# Substitutions in an antibody Fv directed against an LpdD-like protein

A glutamine near the end of the target's C-terminal helix lay at the centre of the binding site, where two heavy-chain loops converged on it. The target was an LpdD-like chaperone-like domain-containing protein from Oscillospiraceae, and the binder was an antibody Fv. All structures and binding effects were computed rather than measured, and may be mistaken.

Target sequence: MKHFTHEQMFRGKPITAEITVTDCGVQVGLYGGDKPHIGAVGIAAPDGNITVTQFEGHKEGILCQHWCEELFKAVNCPVVVSAGIHYDNASKEEILQVVEISNVLLGIGIRKLQSI

Starting design: VH: EVQLVESGGGLVQPGGSLRLSCAASGFTFSRFFMNWVRQAPGKGLEWVGEIYNSEWVSTTHYAESVKGRFTISRDDSKNSLYLQMNSLKTEDTAVYYCARLNGLKFGKNFDNGGETPWGQGTTVTVSS VL: DIVMTQTPLSLSVTPGQPASISCKSSQSVLLDDDHSLLNWVLQKPGQSPQRLIYEASNRDSGVPDRFSGSGSGTDFTLKISRVEAEDVGVYYCMQTYDLPTFGQGTKLEIK

Residues were numbered sequentially along each chain, making that glutamine target Q114. Each mutant was compared with its parent, the best design up to that point.

## Heavy K105T+F110E

Heavy K105 rested on target I116 and shared a backbone hydrogen bond with it, while heavy F110 lay against target N76. After K105T+F110E, the predicted affinity was about the same, and the parent was kept. Threonine preserved the contact and added a hydrogen bond, whereas glutamate found no steady partner. Gains and losses may have cancelled.

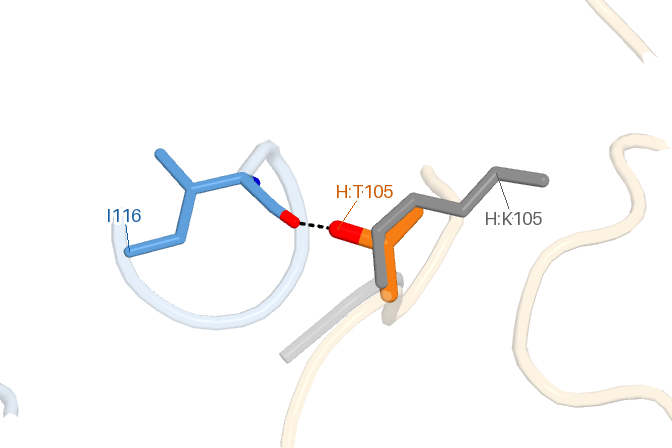
Heavy K105T beside target I116, with the old side chain gray, the new one orange and the target blue. In every panel, a dashed line is a polar contact in that particular model; the text counts only contacts that most of the models share.

## Heavy V57N + light E55S

Heavy V57 sat against target L106 and G107, and light E55 formed a salt bridge with target K2. For this variant, the predicted affinity declined sharply. Both replacements only grazed the target, and heavy Y52 lost its packing on target K73 and I110. Removing either the hydrophobic contact or the charge pair could have been responsible.

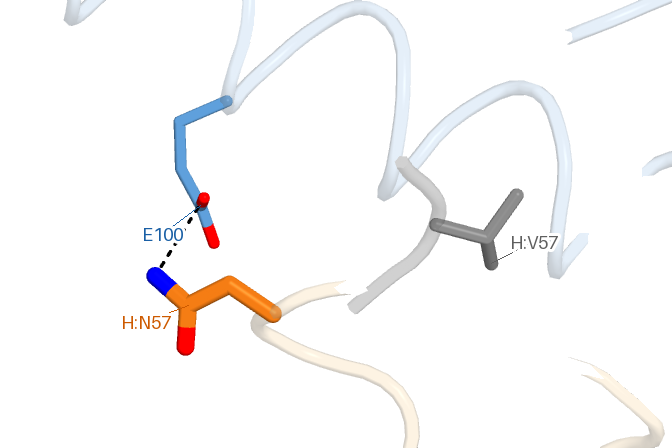
Heavy V57N with target E100, the old binder laid onto the new pose.

## Heavy L104S

Heavy L104 touched target V75 and shared a backbone hydrogen bond with target Q114. L104S registered as essentially flat in computed affinity and was not retained. Serine bonded to the backbone of target L113 and leaned on Q114, perhaps compensating for the lost hydrophobic contact.

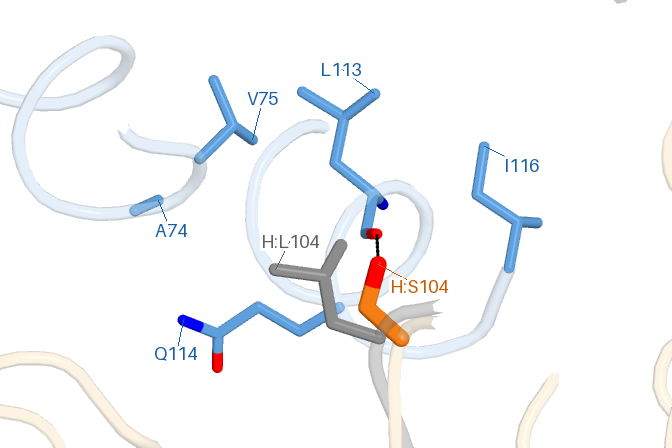
Heavy L104S among target A74, V75, L113, Q114 and I116.

## Heavy F32S + light H35Q

Heavy F32 packed against target Q114, and light H35 against target K2. After the two substitutions, the modelled affinity was lower. The new glutamine kept its contact and gained a hydrogen bond to K2, but serine scarcely reached Q114. Loss of the phenyl ring seemed the likelier cause, although it was not isolated.

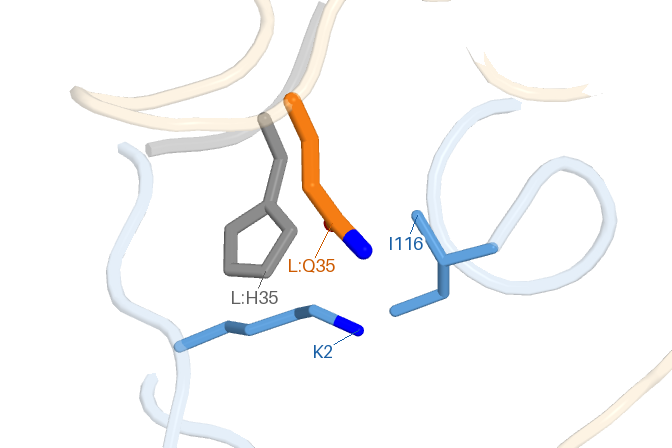
Light H35Q with target K2 and I116.

## Heavy V57L

Leucine replaced heavy V57, which met the target helix at L106 and G107. For the V57L variant, the expected affinity fell steeply. No reliable binding pose emerged, so new contacts could not be assigned. Since leucine is also hydrophobic, the position probably depended on valine's size or shape.

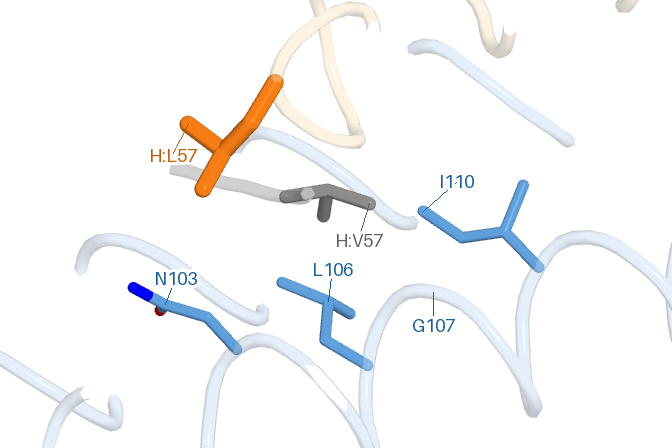
Heavy V57L laid onto the parent's pose, with target N103, L106, G107 and I110.

## Heavy F33W + light D98W

Heavy F33 covered target I110 and R111 and hydrogen-bonded through its backbone to Q114, while light D98 only brushed target R111. The prediction put this mutant's affinity below the parent's. Heavy W33 retained only the R111 contact, and light W98 settled against target I108. The added bulk may have disturbed how the helix sat between the chains.

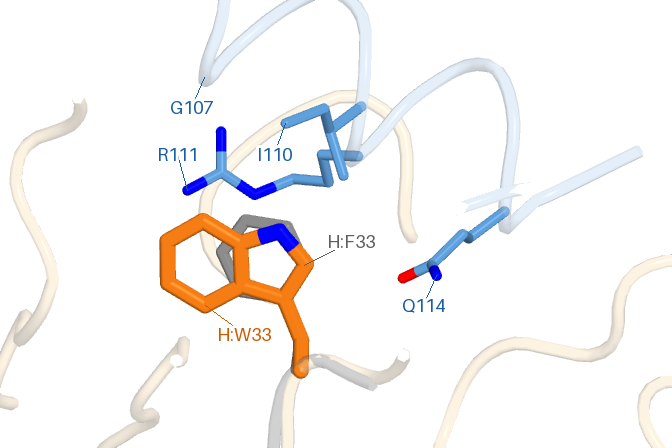
Heavy F33W with target G107, I110, R111 and Q114.

## Heavy V57S

Serine took the place of heavy V57 opposite target L106 and G107. After V57S, the predicted affinity was far lower, and the complex could not be modelled with confidence. With asparagine, leucine and serine all appearing in much poorer mutants, the shallow surface at the target glycine seemed to require a compact, β-branched hydrophobic group.

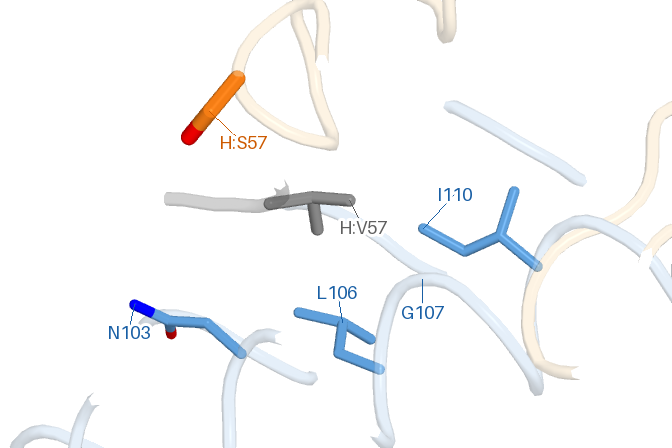
Heavy V57S laid onto the parent's pose, with target N103, L106, G107 and I110.

## Heavy R31H+F33K

Heavy R31 lay along target K73 and bonded to its backbone, heavy F33 covered target I110 and R111, and both backbones bonded to target Q114. For this variant, the computed affinity declined. Histidine moved onto target N76, and lysine made only glancing contact with target Q114 and S115. A positive charge probably suited the surface beside R111 poorly, but either substitution could have contributed.

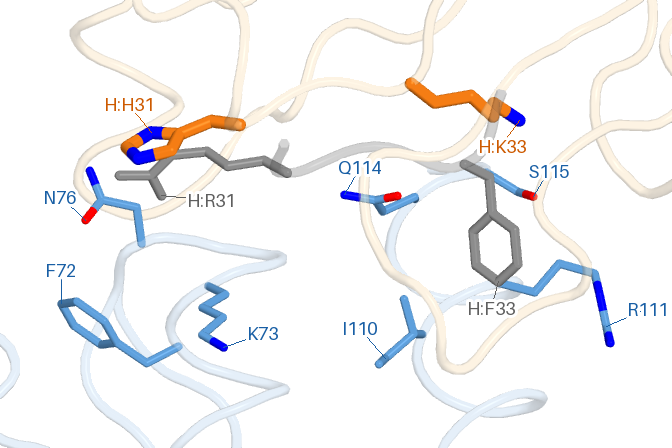
Heavy R31H+F33K with target residues including K73, N76, I110, R111 and Q114.

## Heavy F33W

Heavy F33, the partner of target I110 and R111, was changed to tryptophan on its own. Predicted affinity came out roughly level, and the parent stood. The larger ring kept both packing contacts and reached target G107, though the backbone bond to Q114 disappeared. Either aromatic thus appeared acceptable, implicating light D98W, alone or in combination, in the earlier decline.

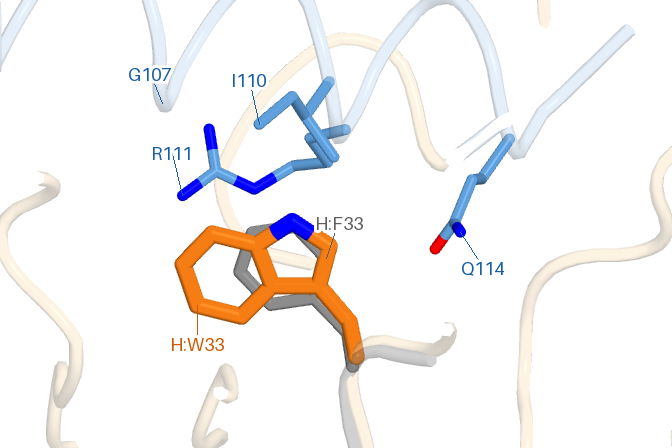
Heavy F33W beside target G107, I110, R111 and Q114.

## Heavy F32H

Histidine replaced heavy F32, which rested on target Q114. After F32H, the modelled affinity was lower. Like serine before it, histidine hardly touched Q114, and heavy F106 again lost its backbone bond to target I116. A full-sized nonpolar ring apparently supported this arrangement better than either smaller, polar residue.

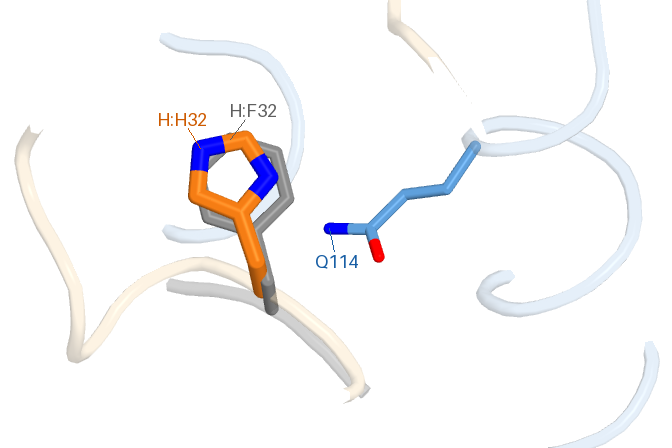
Heavy F32H with target Q114.

## Heavy G107A+F110E + light Y97D

Heavy G107 shared a backbone hydrogen bond with target D23, heavy F110 touched target N76, and light Y97 lay against target K112. For this variant, the predicted affinity improved, and it became the parent. Light D97 formed a salt bridge with K112, while both heavy-chain replacements made only faint contact. New hydrogen bonds linked heavy N109 to target N76 and light T96 to target S115. Pairing the lysine with an acid was a plausible source of the gain, but no single substitution could be credited.

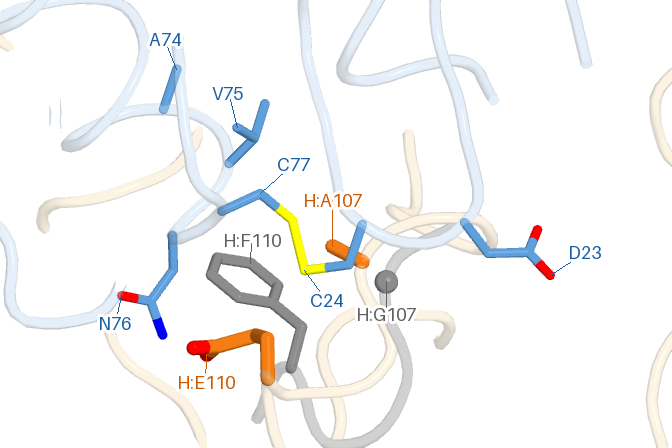
Heavy G107A+F110E with target residues including D23, C24, V75, N76 and C77.

## Light P100T

Light P100, which had no steady contact with the target, became threonine. The calculation showed essentially no change in affinity, and the mutant was set aside. Threonine likewise found no partner, which may explain the result, although two backbone bonds between the heavy chain and the target were lost.

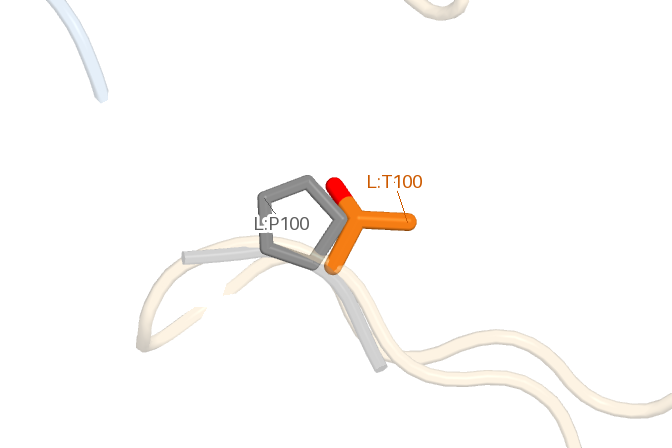
Light P100T, with no target residue close enough to be drawn.

## Heavy K105T + light P100T

In the parent, heavy K105 shared a backbone bond with target I116, and light P100 had no stable partner. After both became threonine, the expected affinity was higher, and the pair was carried forward. Heavy T105 only skimmed I116, but light T100 now hydrogen-bonded to target R111. Heavy S54 and W56 gained contacts with target K73 and E69, respectively, while some hydrogen bonds elsewhere were lost. Because P100T alone had been neutral, the gain seemed to need K105T, possibly through a small repositioning of the Fv.

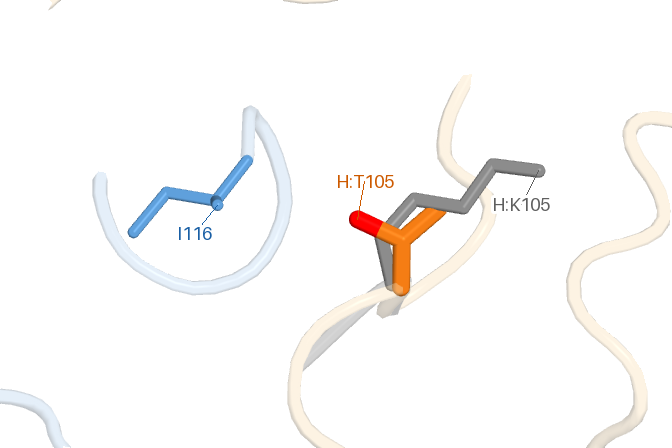
Heavy K105T with target I116.

## Heavy N102D+D111E

Heavy N102 lay against target Q114 and bonded to its backbone, whereas heavy D111 barely reached target N76. For this variant, the predicted affinity dropped markedly. Heavy D102 touched only target S115, and heavy E111 had no steady contact. Aspartate cannot donate asparagine's side-chain hydrogen bond, and its charge was probably unwelcome among the carbonyls at the helix end, although D111E may have shared responsibility.

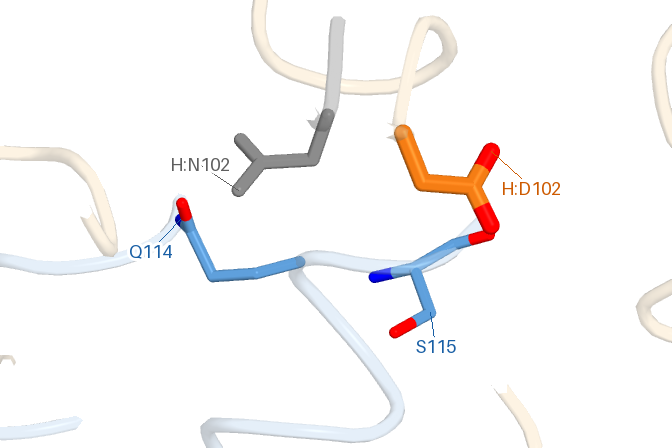
Heavy N102D with target Q114 and S115.

## Heavy N53K

Lysine replaced heavy N53, whose backbone hydrogen-bonded to target K73. Computed affinity went up, and N53K was retained. That bond persisted, heavy L104 gained a backbone bond to target I116, and heavy W56 lost its bond to target E69. These contacts did not clearly explain the gain, though longer-range attraction to target E69 and E70 was one possibility.

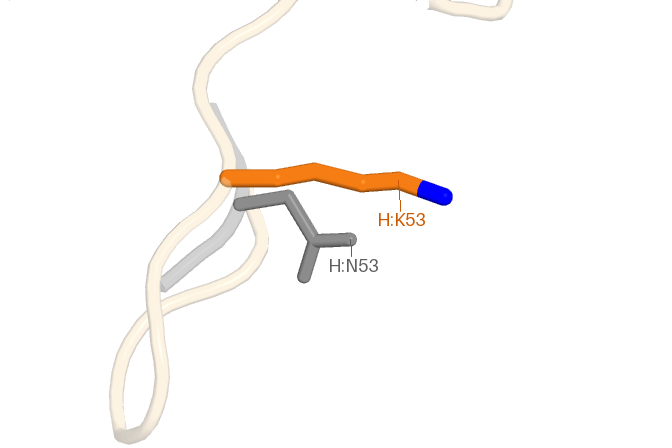
Heavy N53K, with no target residue close enough to be drawn.

## Heavy N53K+K105T+G107A+F110E + light Y97D+P100T

The best design carried these six substitutions and was predicted to bind far better than the starting Fv.

Final design: VH: EVQLVESGGGLVQPGGSLRLSCAASGFTFSRFFMNWVRQAPGKGLEWVGEIYKSEWVSTTHYAESVKGRFTISRDDSKNSLYLQMNSLKTEDTAVYYCARLNGLTFAKNEDNGGETPWGQGTTVTVSS VL: DIVMTQTPLSLSVTPGQPASISCKSSQSVLLDDDHSLLNWVLQKPGQSPQRLIYEASNRDSGVPDRFSGSGSGTDFTLKISRVEAEDVGVYYCMQTDDLTTFGQGTKLEIK

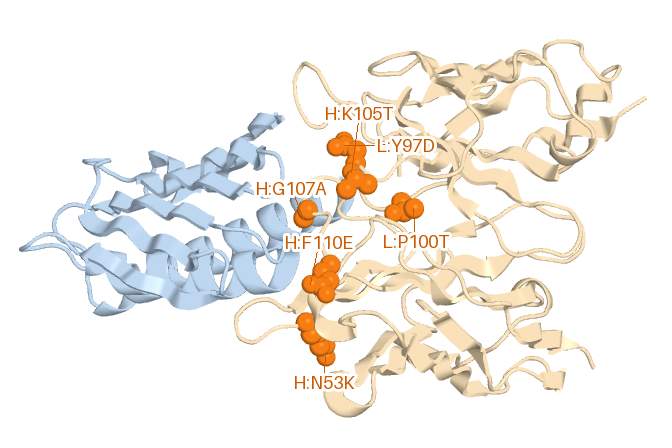
The final complex, with the target pale blue, the binder pale orange and the side chains that differ from the start as orange spheres.

## What the target favored

The predictions favored a close fit along the target's C-terminal helix. This meant valine at heavy 57 against target L106 and G107, an aromatic ring at heavy 33 over target I110 and R111, and probably a neutral hydrogen-bond donor at heavy 102 for the backbone of target Q114. Phenylalanine was preferred at heavy 32, although its direct contact later disappeared. Heavy F106, never varied, occupied a hydrophobic patch formed by target V21, V75, L113 and I116.

Around this core, the acidic heavy E50 and light E55 paired with target R111 and K2, respectively, and lysine was favored at heavy 53. Alanine at heavy 107, glutamate at heavy 110 and aspartate at light 97 were supported only as a group, as were the threonines at heavy 105 and light 100. Neither the light D97 salt bridge nor the light T100 hydrogen bond appeared in the final interface.

The predictions argued against longer or polar residues at heavy 57 and smaller polar ones at heavy 32. With less certainty, because the substitutions came in pairs, they also disfavored lysine at heavy 33, aspartate at heavy 102 and tryptophan at light 98.